A binder for this site on 5-carboxymethyl-2-hydroxymuconate isomerase from Nitrospirota faced a mixed chemical problem. The target's strands presented aromatic and aliphatic side chains among polar and acidic ones, and a neighbouring loop exposed backbone groups. Covering such a surface meant shielding nonpolar atoms from water without leaving polar atoms short of hydrogen-bond partners. All structures and binding effects here were model predictions, and experiments might show something different.

The target sequence: MPHVVIESTGELQAVYQAFAPMLQRTEGEIVKVQECYLAKSGREALLDAVVIEQGTARSFFIQLKRHETTITVRLLPATDPEKTPAVKKAMALVAGLIRKVYPASRYGKTNLQEYLESPVSM

The starting binder, a nanobody of 123 residues: QVQLVESGGGLVQAGGSLRLSCTASGRTSGILVMAWFRQAPGKERDRVSAIFWSSGSTWYHDSVKGRFTISRDNAKNTVYLQMNSLKPEDTAVYYCAAFDLSAGTFSDDYHYWGQGTQVTVSS

This is the structural model for those sequences.
């Protein structure tokens, strides 16, 4: 299962407040993160993601959970998508947003290392 | 609260077709995804298909791709499951489910469920 652990004590409220729609476009591929929803508890958020690959759209939610010392990024089980490179890029964009909001944070356990070094800012 | 009502189940010969309907009522403005699940006797409940309300994107379990089509009627808060080329292994109770933002929690599972409609495919 694709995942990113981010070592941070930061609150998800700041991530929610900083959120703006994100778009990454490459040949034959579009990755969009178009909405952020914050749970009442402030301990969870959902990000509405769409990837377009070879003309086929795939929608899913990315789930953020805040723990005492970490924020976890994973796919919401209720909308679990096929784990394509584009889906993994969407997760990396979200991880990058958290790092932008909390620049002192660090990546912890993850199986998406190769996507976290990509030029998501383009 | 959201109420989901399924209809369209029944008995059909293998190779036949059925169309299921699910209408959402109540406070539906928070619905993000609607899905069809099925459960055969002695089996776990499986997600068959889903449709994302804002984007219209669809998802299908591999066992039904090419045979089943999910669609929606925006005006009626209704989703449909067109089931073609039915096989005996499609026999199950089919449930409509909704993932709803206004339910107050971000569950790993769908928040609202219909009572189910029986689909029986005979050999």
């Amino acid at each position: 299962m694709p995942h990113v652990v981010i070592e941070s004590t930061g609150e998800l409220q700041a991530v929610y407040q900083a959120f703006a729609p994100m778009l990454q476009r490459t040949e034959g591929e579009i990755v969009k993160v178009q909405e952020c929803y914050l749970a009442k508890s402030g301990r969870e958020a959902l990000l509405d993601a769409v990837v377009i690959e070879q003309g086929t759209a795939r929608s899913f939610f990315i789930q953020l959970k805040r723990h005492e010392t970490t924020i976890t990024v994973r796919l919401l089980p209720a909308t679990d998508p096929e784990k394509t490179p584009a889906v993994k890029k969407a997760m990396a964009l979200v991880a990058g947003l958290i790092r932008k909001v909390y620049p002192a944070s660090r990546y912890g356990k993850t199986n998406l290392q190769e996507y976290l070094e990509s030029p998501v800012s383009m | 609260q959201v109420q989901l009502v399924e209809s369209g189940g029944g008995l059909v010969q293998a190779g036949g077709s059925l169309r299921l309907s699910c209408t959402a009522s109540g406070r539906t403005s928070g619905i993000l995804v609607m899905a069809w699940f099925r459960q055969a006797p002695g089996k776990e409940r499986d997600r068959v298909s889903a449709i994302f309300w804002s984007s219209g994107s669809t998802w299908y379990h591999d066992s039904v791709k090419g045979r089943f089509t999910i669609s929606r009627d925006n005006a009626k808060n209704t989703v449909y499951l067109q089931m073609n080329s039915l096989k005996p292994e499609d026999t199950a109770v089919y449930y409509c489910a909704a993932f709803d933002l206004s339910a107050g929690t971000f569950s790993d599972d769908y928040h609202y469920w219909g009572q189910g409609t029986q689909v029986t495919v005979s050999s």

Numbering ran sequentially along each chain, without an antibody scheme. Each trial altered the best design so far, the incumbent, and was compared with it.

The first trial put valine in place of Asp108 in the binder's CDR3. The aspartate had rested against target Pro77 and shared a backbone-to-backbone hydrogen bond with Ala78. Predicted binding was greatly reduced. Valine kept no steady contact, and binder Arg47 lost its packing on target Thr79, although the backbone of binder Phe106 gained hydrogen bonds to target Glu44 and Gln63. Valine branches close to the backbone, which may have strained the loop.

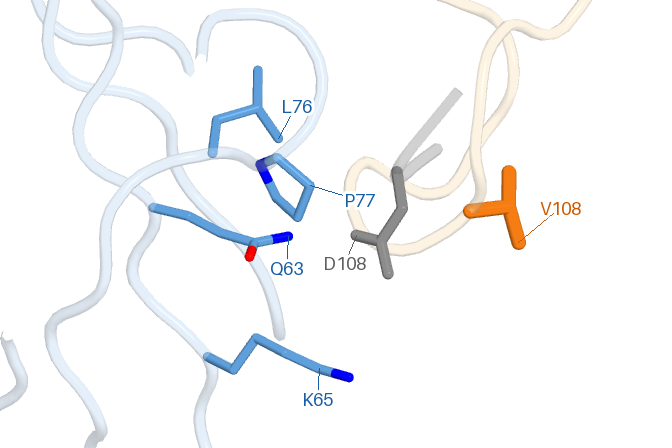
Valine (orange) in place of binder Asp108 (gray), with target Gln63, Lys65, Leu76 and Pro77 in blue. Dashes in these pictures mark polar contacts in a single prediction; the text follows the consensus of the predictions, so the two can differ.

Next came tyrosine in place of Phe106, also in CDR3, whose ring had spread across target Tyr37, Leu38, Ala39, Glu44, Ala45 and Leu46. The substitution was predicted to weaken binding. Tyrosine made only a backbone hydrogen bond to target Glu44. The added hydroxyl probably found no room or partner where the plain ring had fitted.

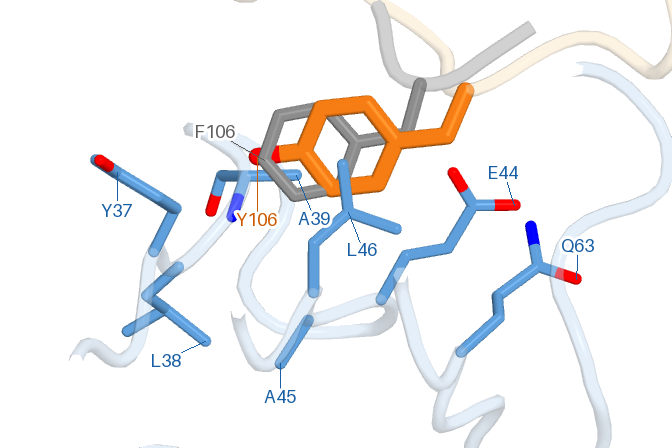
Tyrosine in place of binder Phe106, with target Tyr37 to Ala39, Glu44 to Leu46 and Gln63.

The third trial combined asparagine in place of Ser57 in CDR2 with valine in place of Leu101 in CDR3. The serine had hydrogen-bonded to target Ser59, and the leucine had leaned on target Tyr37. Predicted binding improved, and both substitutions entered the incumbent. Each new residue kept its predecessor's contact, while binder Phe106 gained backbone hydrogen bonds to target Glu44 and Gln63. CDR3 may have settled more snugly, though those bonds had also appeared in the failed first trial. Neither substitution could be credited alone.

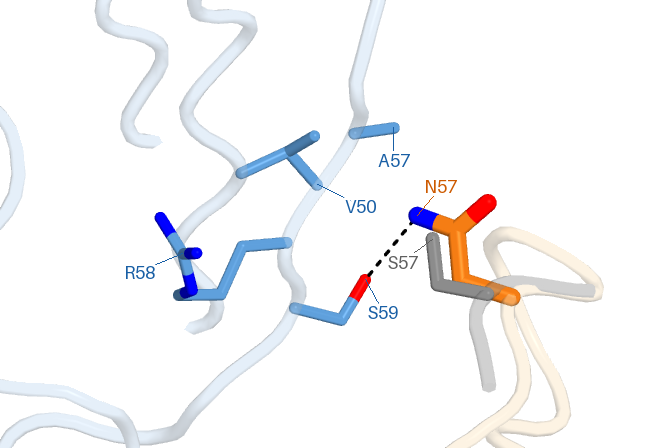
Asparagine in place of binder Ser57, with target Val50, Ala57, Arg58 and Ser59.

Arginine was then tried in place of Phe106, which now had both its broad packing and those two backbone bonds. This was predicted to be harmful. Arginine held no lasting contact, even with the acidic target Glu44. A flexible, charged chain was presumably a poor match for a patch that had accommodated a flat nonpolar ring.

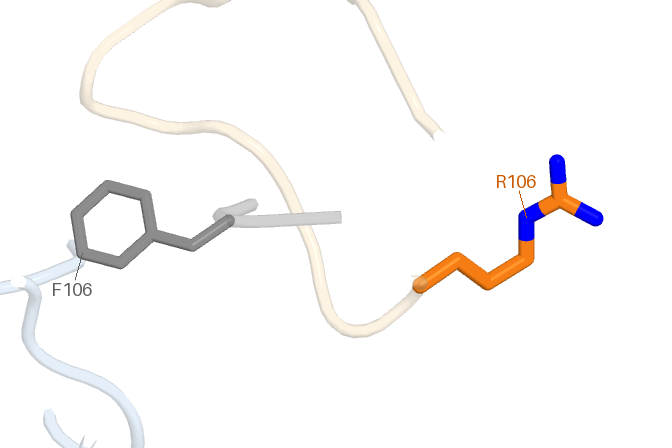
Arginine in place of binder Phe106, with the old binder laid onto the new pose and no target residue near enough to be drawn.

The fifth trial paired glycine in place of Phe52 in CDR2 with phenylalanine in place of Gly104 in CDR3. Phe52 had lain against target Ser59, Phe60 and Thr79, whereas Gly104 had only grazed target Ala39. Predicted binding fell sharply. The complex could not be placed reliably, so no new contacts could be read. Removing one ring may have left a cavity, and adding the other may have crowded CDR3, but the effects were inseparable.

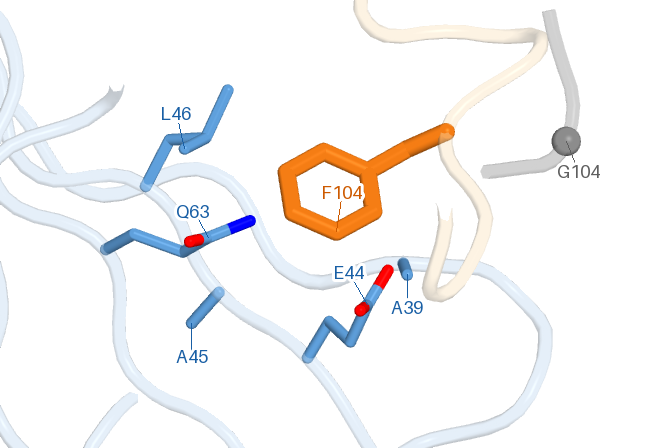
Phenylalanine in place of binder Gly104, with target Ala39, Glu44, Ala45, Leu46 and Gln63.

Asparagine in place of Ser55 followed, at another CDR2 position that had hydrogen-bonded to target Ser59. The substitution was predicted to strengthen binding and was carried forward. Asparagine bonded to the same partner, so the contacts did not explain the gain. Its longer side chain, able both to donate and to accept hydrogen bonds, perhaps offered better geometry.

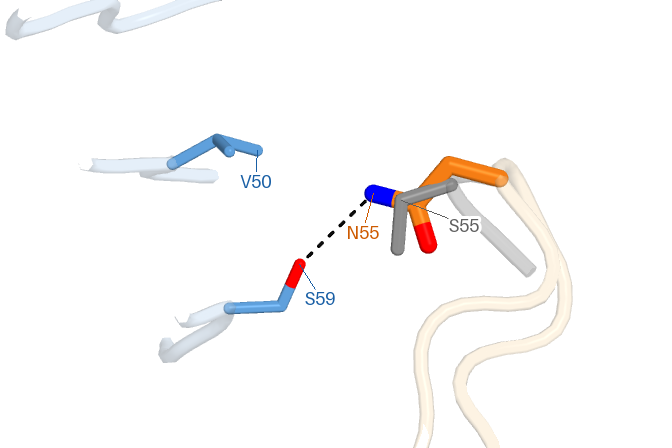
Asparagine in place of binder Ser55, with target Val50 and Ser59.

The seventh trial placed alanine at the position of Asp108, which still touched target Pro77 and bonded through its backbone to Ala78. Predicted binding was essentially unchanged, and the incumbent stayed. Alanine kept the packing on Pro77 but not the hydrogen bond. Apparently neither that bond nor the negative charge was essential here.

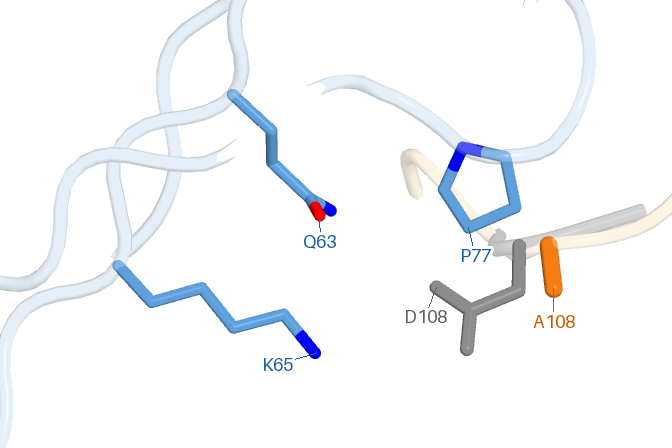
Alanine in place of binder Asp108, with target Gln63, Lys65 and Pro77.

The eighth introduced glutamate in place of Tyr110, a CDR3 residue that had both packed against target Ala78 and hydrogen-bonded to its backbone. This was predicted to be very harmful, and no trustworthy arrangement of the two proteins emerged. Glutamate lacks the ring and, when charged, cannot donate a hydrogen bond. It may also have been repelled by the acidic target Asp80 in the same loop.

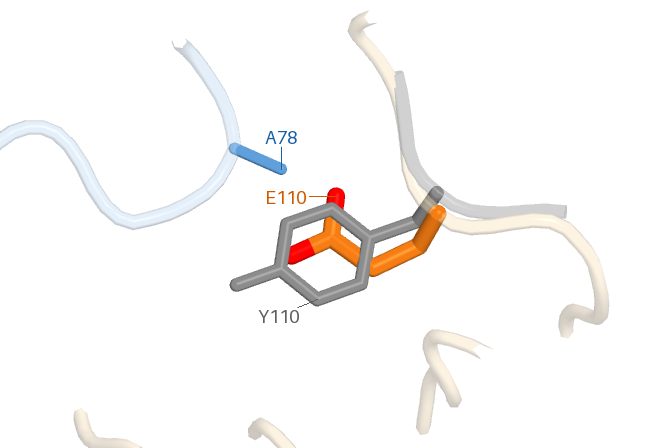
Glutamate in place of binder Tyr110, with target Ala78.

Alanine in place of Val33 in CDR1 was then tested together with leucine in place of Phe106. The valine had touched target Phe61 and Thr79, and the phenylalanine had covered its patch from target Tyr37 to Leu46. The pair was predicted to weaken binding severely. Alanine made no consistent contact. Leucine retained target Ala39, Glu44, Ala45 and Leu46 and the backbone bond to Glu44, but lost Tyr37, Leu38 and the bond to Gln63, which hydrogen-bonded to binder Asp108 instead. Thinner nonpolar coverage was a plausible cause, although the blame could not be divided.

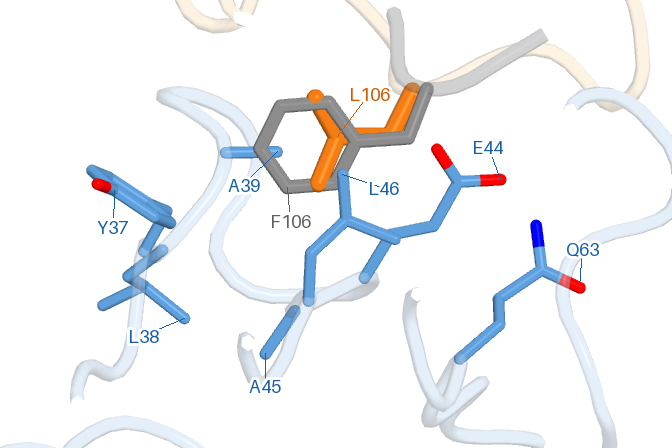
Leucine in place of binder Phe106, with target Tyr37 to Ala39, Glu44 to Leu46 and Gln63.

The tenth trial reversed a charge, with lysine in place of Asp108, the neighbour of target Pro77 and Ala78. It was predicted to be harmless, though no advance on the incumbent. Lysine had no steady partner, and binder Phe106 lost its packing on target Tyr37. Since lysine gave up the aspartate's contacts at no evident cost, their loss alone could hardly explain the valine result. Branching remained a possible cause, but valine had been tested in an earlier design.

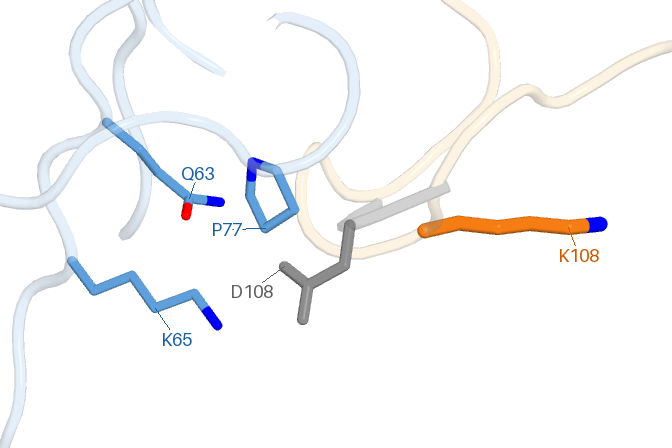
Lysine in place of binder Asp108, with target Gln63, Lys65 and Pro77.

Tyrosine in place of Phe99 came next, at a CDR3 position that had packed against target Leu46, Leu76 and Ala78. Predicted binding was improved, and this design became the incumbent. Tyrosine kept Leu76 and Ala78, lost Leu46 and formed no new hydrogen bond to the target, leaving the gain unexplained by contacts. Its hydroxyl may have had access to water or to the binder itself. The same chemical change had thus gone opposite ways at binder positions 99 and 106.

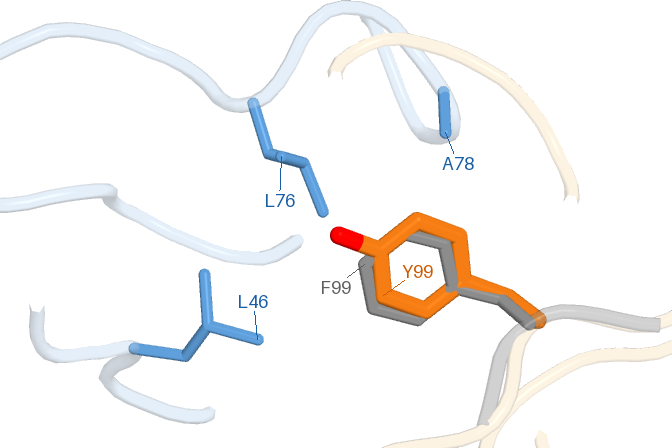
Tyrosine in place of binder Phe99, with target Leu46, Leu76 and Ala78.

The twelfth trial used isoleucine in place of Phe52, whose ring then spanned target Ser59, Phe60, Phe61 and Thr79. Predicted binding was reduced. Isoleucine reached only Ser59 and Phe61, while binder Asn57 picked up packing on Ser59. Being hydrophobic was apparently insufficient, and the ring's breadth was probably needed to bridge the target's strand and loop.

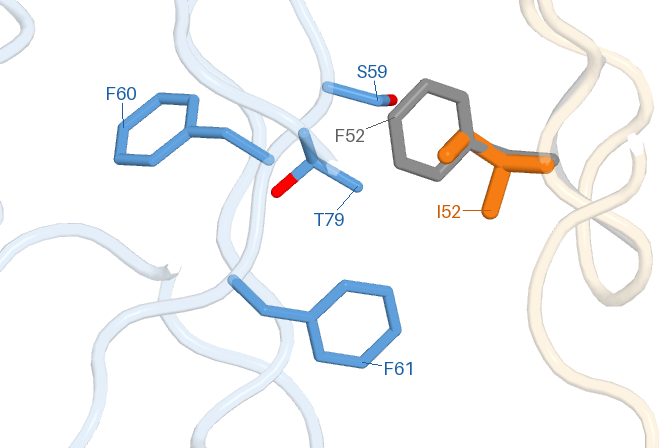
Isoleucine in place of binder Phe52, with target Ser59, Phe60, Phe61 and Thr79.

Leucine in place of Phe52, with its four target contacts, was next combined with isoleucine in place of Val101, which had rested on target Tyr37. Together they were predicted to do substantial harm. Leucine touched only target Ser59, while isoleucine kept Tyr37. In CDR1, binder Leu32 lost target Tyr37 and binder Val33 lost target Phe61. The spreading losses suggested a shifted interface, to which either substitution could have contributed.

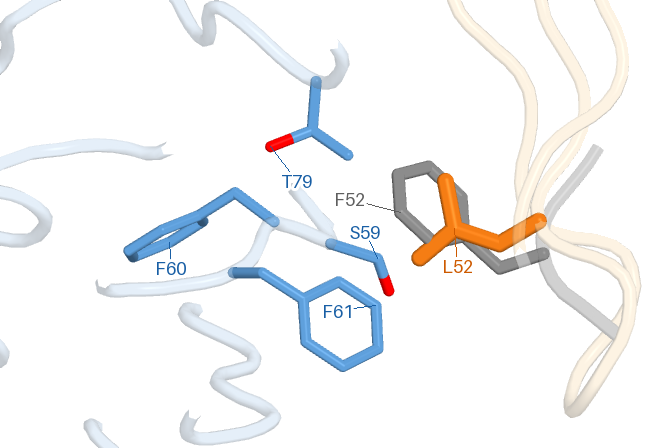
Leucine in place of binder Phe52, with target Ser59, Phe60, Phe61 and Thr79.

The fourteenth trial put glutamine in place of Phe106, with its wide footprint and backbone bonds to target Glu44 and Gln63. The substitution was predicted to weaken binding. Glutamine packed only against Glu44, while the adjacent binder Thr105 took up packing on target Leu46 and a backbone bond to Gln63. The loop seemed to have rearranged without making up for the missing ring.

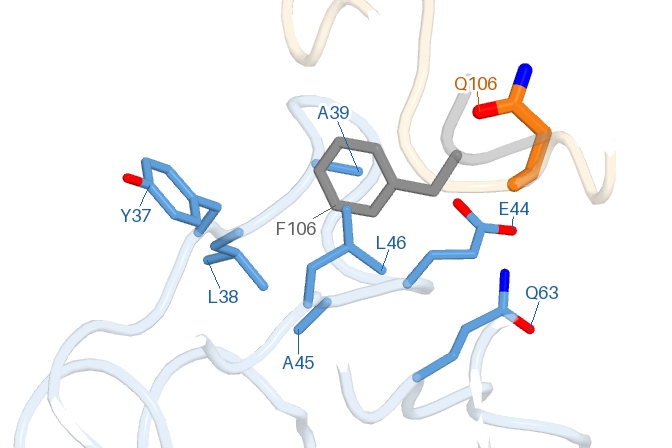
Glutamine in place of binder Phe106, with target Tyr37 to Ala39, Glu44 to Leu46 and Gln63.

Threonine was tried in place of Val33, which had packed against target Phe61 and Thr79. Predicted binding held about level, and the incumbent was retained. Threonine merely brushed Thr79. Either valine's packing contributed little, or threonine's similar shape preserved enough support for the surrounding binder residues.

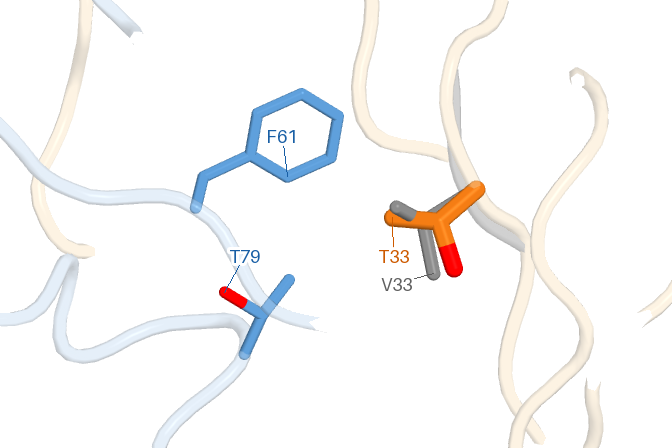
Threonine in place of binder Val33, with target Phe61 and Thr79.

The sixteenth trial set leucine in place of Ser54 in CDR2, a hydrogen-bond partner of target Asp48. Predicted binding was effectively unchanged, so the serine stayed. Leucine lost the bond and only skimmed target Glu35 and Asp48. If that bond was exposed, water could have replaced it at little cost.

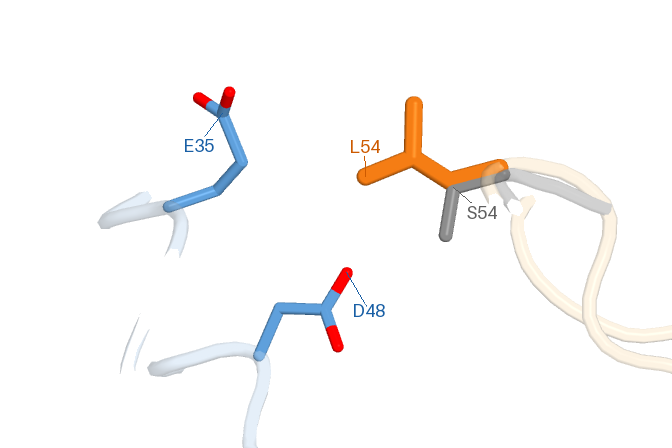
Leucine in place of binder Ser54, with target Glu35 and Asp48.

The best design overall came from the eleventh trial. It carried asparagine in place of both Ser55 and Ser57, tyrosine in place of Phe99 and valine in place of Leu101. Its predicted binding was greatly improved over the start, and its interface was modelled with confidence.

The final sequence: QVQLVESGGGLVQAGGSLRLSCTASGRTSGILVMAWFRQAPGKERDRVSAIFWSNGNTWYHDSVKGRFTISRDNAKNTVYLQMNSLKPEDTAVYYCAAYDVSAGTFSDDYHYWGQGTQVTVSS

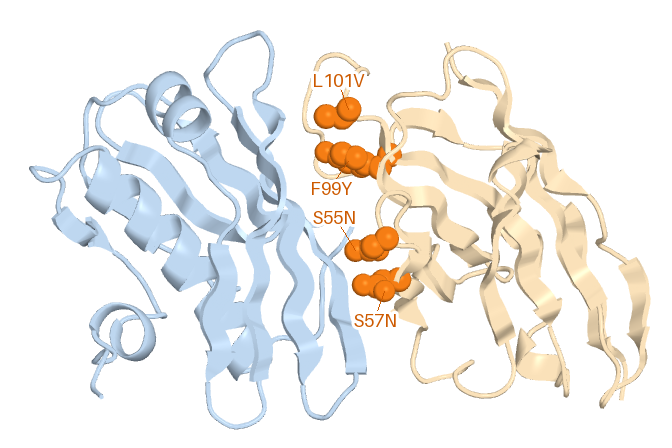
The whole final complex, with the target pale blue, the binder pale orange and the side chains that differ from the start as orange spheres.

For this target, the predictions favored aromatic rings at the main packing sites. Binder position 106 did best with phenylalanine, spread across the patch from target Tyr37 to Leu46, and position 52 with phenylalanine bridging target Ser59, Phe60, Phe61 and Thr79. Tyrosine suited position 99, against target Leu76 and Ala78, and position 110, where it bonded to the Ala78 backbone. Binder Leu32 and Arg47 also held contacts throughout to the aromatic strands and the loop, respectively, in the starting and final designs, but were never varied.

Around those rings, the predictions favored asparagine at binder position 55 and the pairing of Asn57 with Val101, placing two amides at target Ser59 and a compact nonpolar group at Tyr37. They tolerated threonine at 33, leucine at 54, and alanine or lysine at 108. They argued against polar or charged replacements at 106, even tyrosine, as well as smaller side chains at 52, glutamate at 110 and valine at 108.